# Reading a minibinder interface on nicotinamidase

A loop tyrosine is the landmark of this site on nicotinamidase, offering an aromatic surface among charged side chains, near another loop rich in glycine. The starting binder, a 68-residue miniprotein, lay across these loops with two helices.

Target sequence: MPEEALIVVDMQRDFMPGGALPVPEGDKIIPIVNECVRKFRERGALIVATRDWHPENHISFREQGGPWPRHCVQNTPGAEFVVELPEDAVIISKATEPDKEAYSGFEGTNLAEILMEKGVKRVYVCGVATEYCVKATALDAVKHGFETYLLTDAIKGINPEDERKALEELQRAGVKLTSCSSI

Starting binder: HPLTPEERRQRRIDRLYRRIVRLNRRYRALVAEAERNGSSPELEARIEAVFDEIQALFQRVFDLKMEQ

Predicted starting complex, target first:
């Protein structure tokens, strides 16, 4: 029974440089995330990957009046993962309905139930973007009662000041900072 | 039973999404009218006003979701 889970947040093509909604230098953490997945798998941890998985008419898109360009559309190249995941990785698709947005991998999904059923007690969070989906996922993990870690060498954000504030808020909420390099 | 703080926050978020969905329908209808019948300064102003309101509502949803 894995007591640990690694949650890889939204490492998708559209969030990389050259994608529809890029995280600056988000591609720089790809090799670090790949190494982290390998290390956690060797430890017997559950590997989870979350993804934005939007219908074409998602309410958040600019052509629908929303704040974001069209991105991570279901069954398109933009929604594809850019990291190497094991075949048995748990894939969590979020924001899949037209009328609902979700930043957290827990929001509107069965992630908490899966983690509890597997006996997970500790979660480690990495991916993009630090001040959006990574922050929201880590906060929700704490609220669900998981001992929660953030892998600071395996995250990237869009705005440096908001990223700094997000890290401070996460620590105040009880999230512990660590790194892939020290695992 | 009184609502917990988390349940109250979720209810506020749900209300904001319902408003966003209604405004999205209005936005799309106005854009479709402009495409079918040509636009005007008045129609463009209405489209912009609805778009701006939707943006503000999305920001409010974001802020609520990021509260501890």
């Amino acid at each position: 029974m894995p007591e640990e889970a690694l949650i890889v947040v939204d490492m998708q093509r559209d969030f990389m440089p050259g994608g529809a909604l890029p995280v600056p230098e988000g591609d720089k953490i790809i090799p670090i995330v790949n190494e982290c997945v390998r290390k956690f798998r060797e430890r017997g941890a559950l590997i989870v990957a979350t993804r934005d998985w939007h219908p074409e008419n998602h309410i958040s898109f600019r052509e629908q009046g929303g704040p974001w360009p069209r991105h991570c559309v279901q069954n398109t190249p933009g929604a594809e993962f850019v990291v190497e995941l094991p075949e048995d990785a748990v894939i969590i698709s979020k924001a899949t309905e037209p009328d609902k947005e979700a930043y957290s991998g827990f929001e509107g999904t069965n992630l908490a139930e899966i983690l509890m059923e597997k006996g997970v007690k500790r979660v480690y969070v990495c991916g993009v973007a630090t001040e959006y989906c990574v922050k929201a996922t880590a906060l929700d993990a704490v609220k669900h009662g998981f001992e929660t870690y953030l892998l600071t060498d395996a995250i990237k954000g869009i705005n440096p000041e908001d990223e700094r504030k997000a890290l401070e808020e996460l620590q105040r909420a009880g999230v512990k900072l660590t790194s892939c390099s020290s695992i | 039973h009184p609502l917990t703080p988390e349940e109250r926050r979720q209810r506020r978020i749900d209300r904001l999404y319902r408003r966003i969905v209604r405004l999205n329908r209005r936005y799309r209808a106005l854009v479709a009218e402009a495409e079918r019948n040509g636009s005007s300064p008045e129609l463009e102003a209405r489209i912009e006003a609805v778009f701006d309101e939707i943006q503000a509502l999305f920001q409010r949803v974001f802020d609520l979701k990021m509260e501890q």

All structures and binding effects here were computed, and only experiments could confirm them. Each design was made from, and compared with, the best one so far, called the template. Changes always refer to binder residues.

## Hydrophobic contacts across the loops

The first design, Phe51→Trp/Met66→Val, was disfavored by the calculation. On the second helix, Phe51 had rested on target Gly65, while Met66 reached target Tyr103, Tyr132, Lys135 and Ala136. A short valine might not span that patch, and tryptophan might crowd the loop, but no reliable pose emerged to distinguish these possibilities.

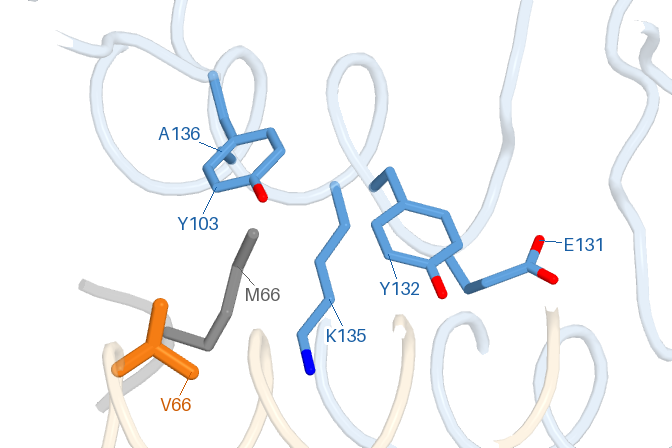
Met66→Val near target Tyr103, Tyr132, Lys135 and Ala136, with the old side chain gray, the new one orange and target residues blue. These views use one predicted model apiece and draw its polar contacts as dashes; a bond that most other predictions lack is treated as absent in the text.

With Ile20→Met, the modelled interface deteriorated. Ile20, on the first helix, had packed against target Ile59, a natural hydrophobic partner. Methionine is also nonpolar, though more flexible; the variant could not be placed with confidence, leaving the loss unexplained.

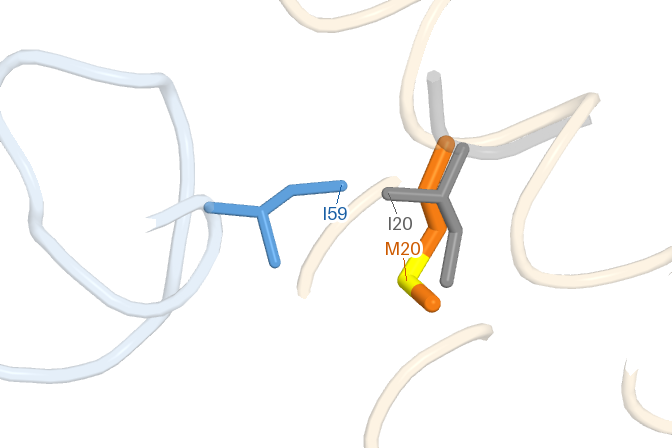
Ile20→Met beside target Ile59.

Phe58→Trp/Phe62→Met/Glu67→Gln was disfavored by the calculation. Phe58 had covered target Ile59, Ser60, Gly66 and Pro67, and Phe62 had met target Tyr103 and Tyr132. Glu67, in the binder's tail, only grazed target Lys143. Enlarging one ring and removing the other may have spoiled the fit, although the pose was uncertain.

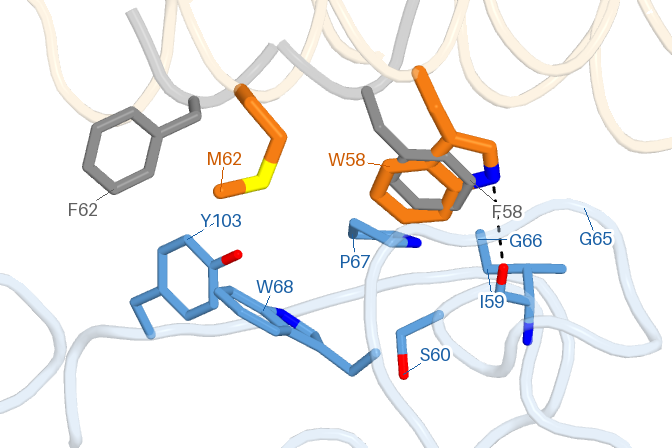
Phe58→Trp/Phe62→Met with target Ile59, Ser60, Gly66, Pro67 and Tyr103.

Phe51→Leu/Phe58→Tyr/Glu67→Met made the modelled interface deteriorate sharply. No dependable pose remained. Tyrosine would bring a hydroxyl toward target Ile59 and Pro67, which is costly if buried without a partner, but either accompanying change could also have contributed.

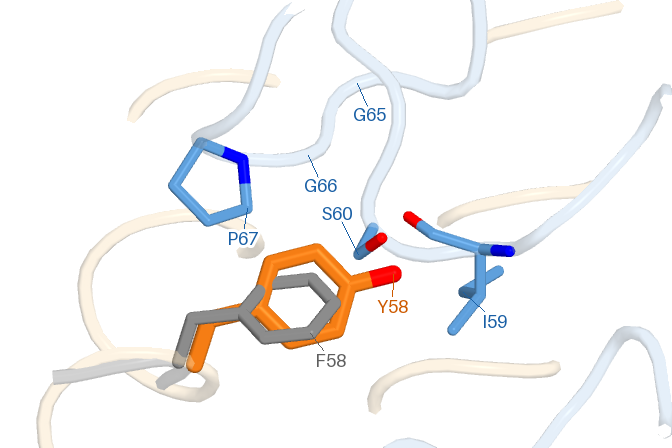
Phe58→Tyr, laid onto the template's pose, near target Ile59, Ser60, Gly66 and Pro67.

## The acidic patch and the glycine loop

The calculation disfavored Lys65→Asn/Gln68→Glu. Binder Lys65 had formed a salt bridge with target Glu107 and a hydrogen bond to the backbone of target Glu101; terminal Gln68 merely brushed target Lys143 and Ala173. Asparagine lacks lysine's reach and charge, a plausible handicap, though the model settled on no clear arrangement.

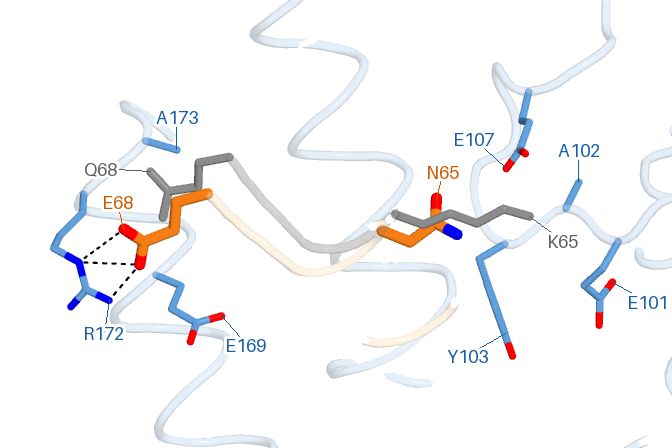
Lys65→Asn/Gln68→Glu with target Glu101, Tyr103, Glu107 and Ala173.

Phe51→Val improved the modelled interface greatly. Unlike the ring, valine scarcely reached target Gly65. Binder Gln55 gained packing on target Gly66, and Lys65 on target Tyr103. Meanwhile, the salt bridge from binder Glu6 to target Lys143 disappeared, as did hydrogen bonds from Arg28 to target Gln64 and from Gln55 to the target Gly65 backbone. Less bulk perhaps let the helix settle more comfortably against the loop. This design became the template.

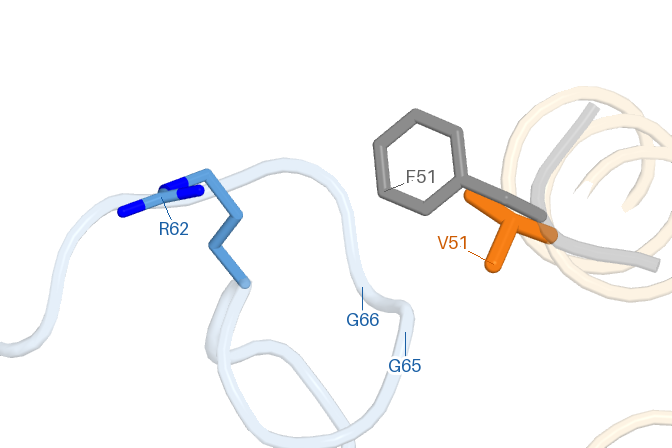
Phe51→Val beside target Arg62, Gly65 and Gly66.

Ile20→Gly/Asn24→Glu/Lys65→Arg was strongly disfavored by the calculation. Its pose was unresolved, and there were several possible causes. Glycine removed the side chain facing target Ile59 and tends to weaken helices. Glutamate replaced a neutral amide that had touched the same isoleucine and hydrogen-bonded to target Gln64, both side chain and backbone. Arginine kept the charge facing target Glu107 but altered its geometry.

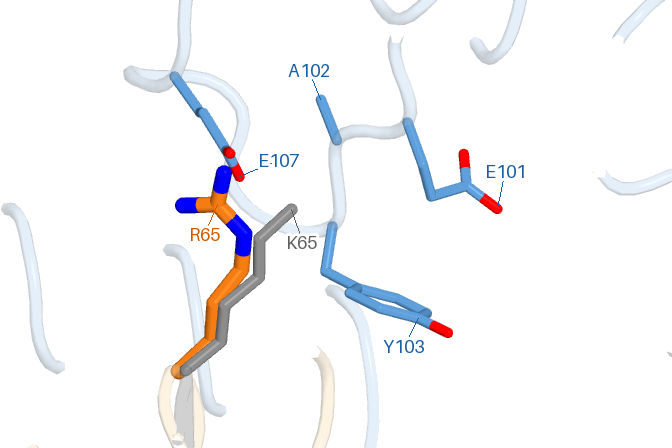
Lys65→Arg, superimposed on the template's pose, near target Glu101, Tyr103 and Glu107.

## The tyrosine pair

After Phe62→Ile/Gln68→Leu, the modelled interface deteriorated. Isoleucine still met target Tyr103 and Tyr132, and leucine packed on target Leu139 and Glu169, but binder Tyr17 lost its hydrogen bond to the target Glu101 backbone. Although Glu6 regained its salt bridge, the added contacts did not compensate. A branched side chain may suit the two tyrosines less well than a flat ring.

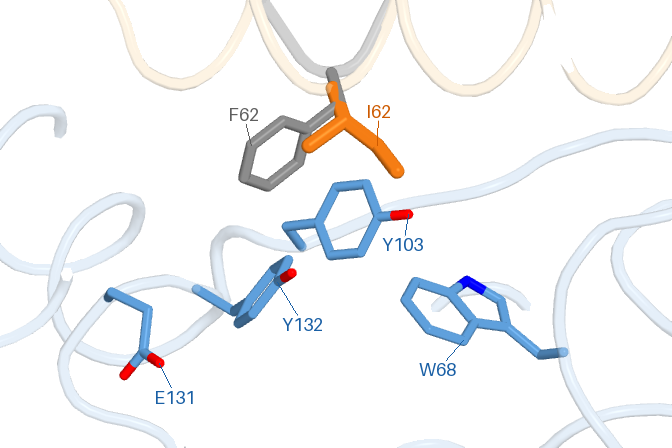
Phe62→Ile among target Trp68, Tyr103, Glu131 and Tyr132.

Ile54→Met/Phe62→Tyr was favored by the calculation. Methionine kept isoleucine's contact with target Gly65. Tyrosine preserved the aromatic packing and added a hydrogen bond to the backbone of target Glu131, an attractive explanation, although its effect was not isolated. Binder Glu6 also paired with target Lys143 again, while Lys65 lost its packing on target Tyr103. Both changes were carried forward.

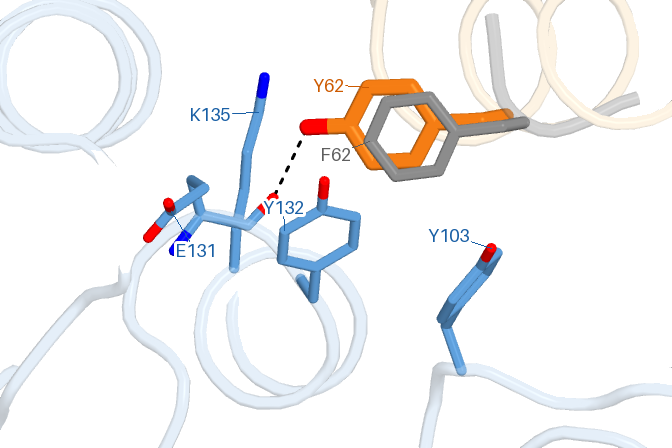
Phe62→Tyr beside target Tyr103, Glu131 and Tyr132.

## Around target Ile59 and Gln64

The modelled interface deteriorated markedly with Ile20→Phe/Arg28→Leu/Met54→Leu. Phenylalanine still touched target Ile59, Leu54 still met target Gly65, and position 28 remained marginal near target Gln64. Binder Tyr27 lost packing on target Glu63, and Gln55 on target Gly66. The new shapes may have disturbed the seating of this loop, but such modest contact differences hardly explain so large a decline.

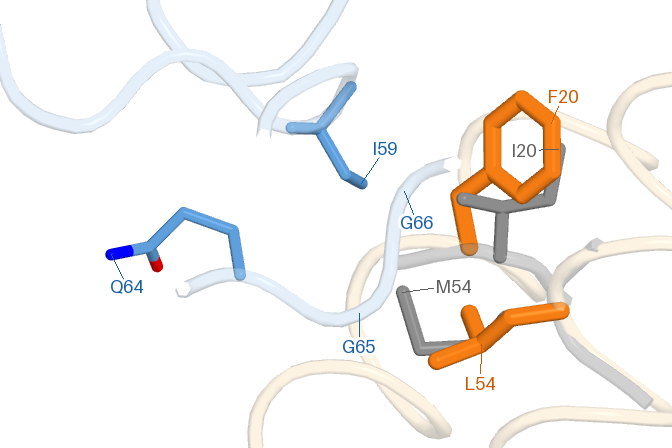
Met54→Leu/Ile20→Phe near target Ile59, Gln64 and Gly65.

Asn24→Gln was heavily disfavored by the calculation. The longer amide packed on target Ile59 and Gln64 and kept a hydrogen bond to the latter, but lost the one to its backbone. On the other helix, Gln55 lost both its packing and its hydrogen bond at target Gly66. In this template, one extra methylene apparently disturbed contacts along the loop.

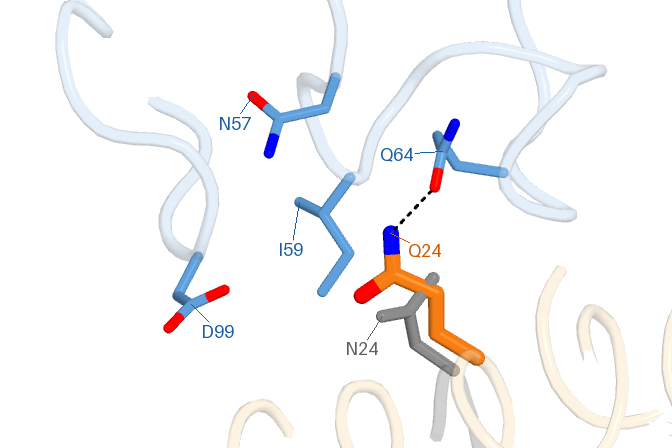
Asn24→Gln with target Asn57, Ile59, Gln64 and Asp99.

For Val21→Ile/Asn24→Asp/Tyr62→Phe, the modelled interface deteriorated severely. No trustworthy pose was found. Val21 had only skimmed target Ile59 and Asp99. Aspartate cannot donate hydrogen bonds as asparagine does, and phenylalanine lacks the hydroxyl to reach target Glu131, so polar contacts on both helices were probably at risk.

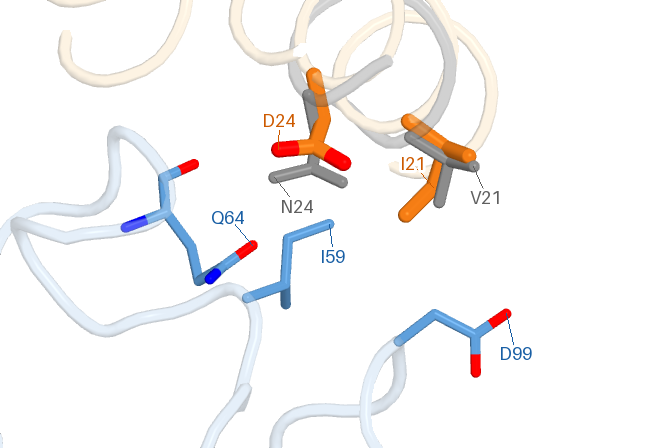
Asn24→Asp/Val21→Ile, overlaid on the template's pose, near target Ile59, Gln64 and Asp99.

The calculation strongly disfavored Asn24→His/Phe58→Val. The binder's position became uncertain. Histidine put a rigid ring where an amide had engaged target Gln64, and valine was probably too small to cover the surface from target Ile59 to Pro67. Both changes affected the same loop, so their effects could not be separated.

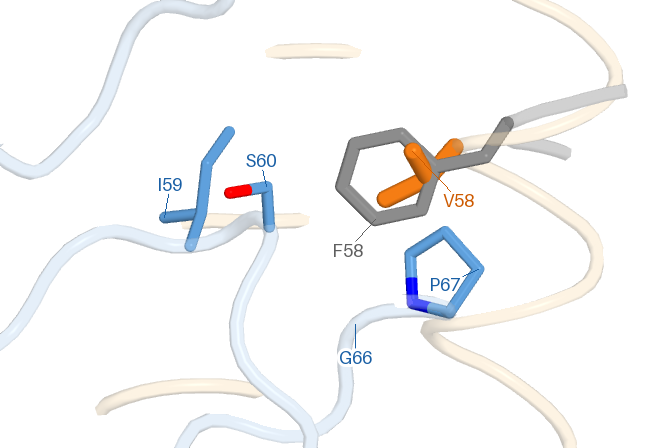
Phe58→Val facing target Ile59, Ser60, Gly66 and Pro67.

With Ile20→Met/Asn24→Gln/Gln55→Asn, the modelled interface improved. Met20 made only light contact with target Ile59, while Gln24 packed there and hydrogen-bonded to target Gln64. The shorter Asn55 gave up target Gly66 but retained Pro67. Binder Tyr27 gained a hydrogen bond to the target Arg62 backbone, and Lys65 recovered its packing on target Tyr103, although Glu6 lost its salt bridge and Phe58 its contact with target Gly66.

The first two changes had each been disfavored alone, Met20 in an earlier template. Lengthening position 24 while shortening position 55 may have let the loop sit differently between the helices. All three passed into the new template.

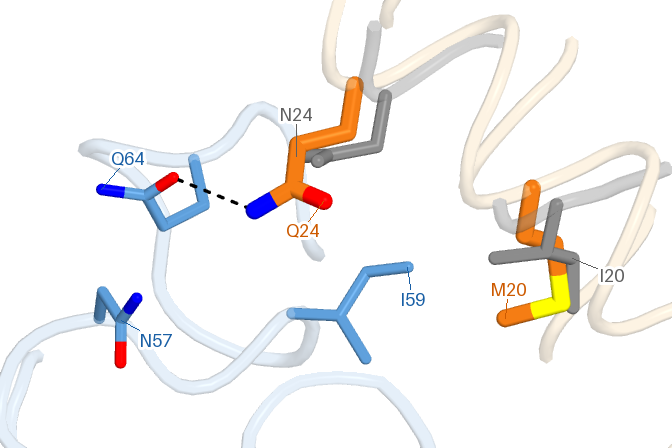
Asn24→Gln/Ile20→Met beside target Asn57, Ile59 and Gln64.

## Along the second helix

Phe58→Tyr/Tyr62→Phe/Lys65→Leu was disfavored by a wide margin in the calculation. The model offered no convincing pose. These changes added a hydroxyl near target Pro67, removed the one that had reached target Glu131, and abolished the charge facing target Glu107. Polar groups were presumably now mismatched to their surroundings.

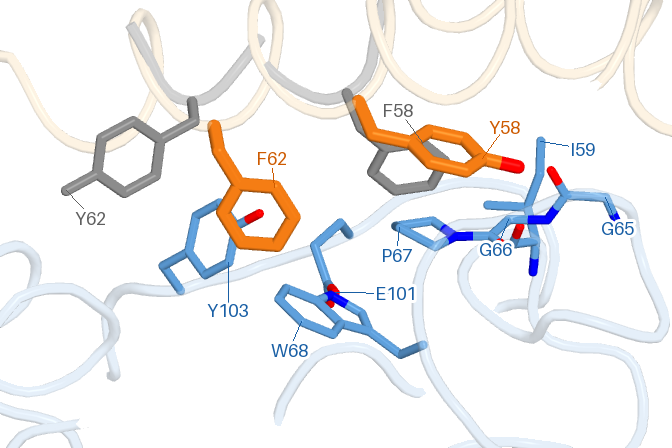
Phe58→Tyr/Tyr62→Phe, placed on the template's pose, with target Ile59, Pro67 and Tyr103.

Lys65→Trp caused the modelled interface to deteriorate steeply. The indole packed on target Tyr103, Ser104 and Glu107, but lysine's salt bridge and its hydrogen bond to the target Glu101 backbone were gone. A new salt bridge between binder Asp14 and target Lys100 did not make up the difference. This single change suggested that the acidic patch valued lysine's charged tip above a broad ring.

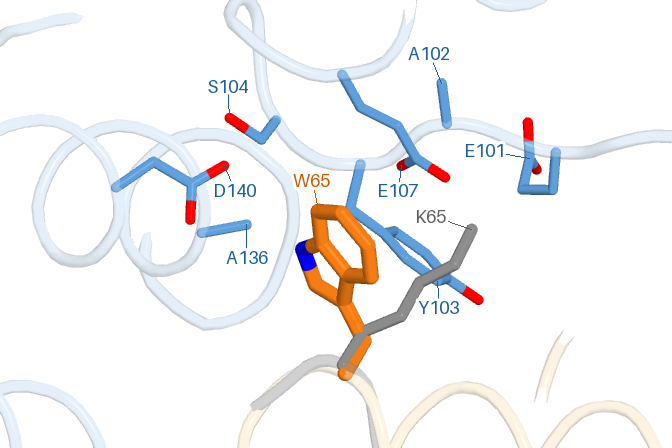
Lys65→Trp near target Glu101, Tyr103, Ser104 and Glu107.

Asn55→Thr left the modelled interface essentially unchanged. Threonine made less contact with target Pro67, while binder Met54 gained packing on target Ile59. Either small polar side chain seemed acceptable here, and the template kept asparagine.

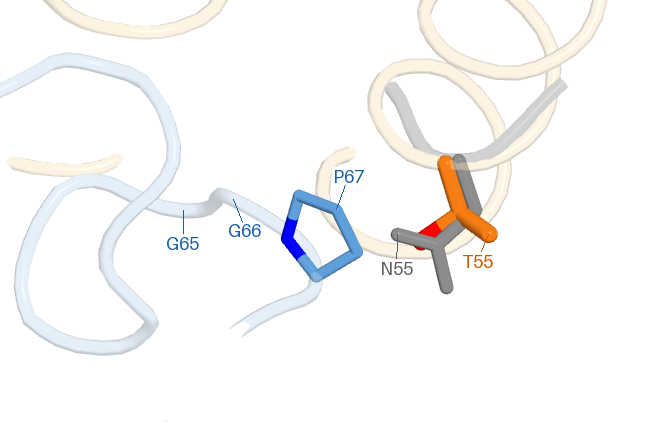
Asn55→Thr beside target Gly65, Gly66 and Pro67.

Glu53→Arg/Tyr62→Phe was disfavored by the calculation. Neither residue at position 53 touched the target consistently. Phenylalanine retained the packing on target Tyr103 and Tyr132 but lost the hydrogen bond to target Glu131, and gains at binder Glu6 and Met54 did not offset the decline. The missing hydroxyl was the likelier cause, although the charge reversal could have acted indirectly.

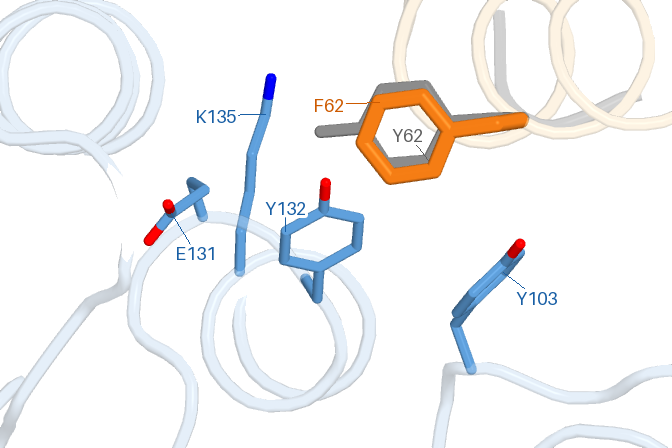
Tyr62→Phe with target Tyr103, Glu131 and Tyr132.

## The interface as a whole

The best design carried Ile20→Met/Asn24→Gln/Phe51→Val/Ile54→Met/Gln55→Asn/Phe62→Tyr. The calculation favored it greatly over the starting binder and placed it confidently on the target.

Final binder: HPLTPEERRQRRIDRLYRRMVRLQRRYRALVAEAERNGSSPELEARIEAVVDEMNALFQRVYDLKMEQ

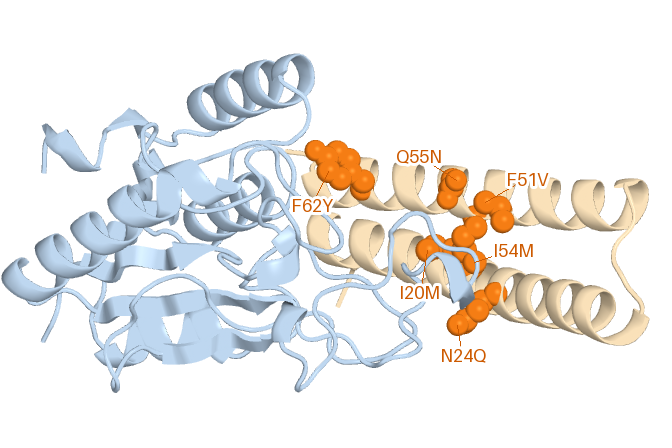
The final complex, with the target pale blue, the binder pale orange and side chains that differ from the start shown as orange spheres.

The predictions favored a second helix with Phe58 against target Ile59 and Pro67, Tyr62 packing on the tyrosine pair and bonding to the target Glu131 backbone, Lys65 at target Glu101 and Glu107, and a long, nonpolar Met66 beside the tyrosines. Support for Phe58 and Met66 was less direct, since they were replaced only alongside other changes.

Along the target's glycine loop, the calculation preferred a small valine at binder position 51, accommodated methionine at 54, and accepted asparagine or threonine at 55. On the first helix, Tyr17 and Tyr27 supplied hydrogen bonds to target backbone, while position 24 suited a neutral amide facing target Gln64, its preferred length depending on the surrounding residues.

The predictions argued against an aromatic ring at binder position 51 and against losing the lysine at 65. More tentatively, they discouraged acids at 24, replacing the phenylalanine at 58, and removing the ring or hydroxyl at 62.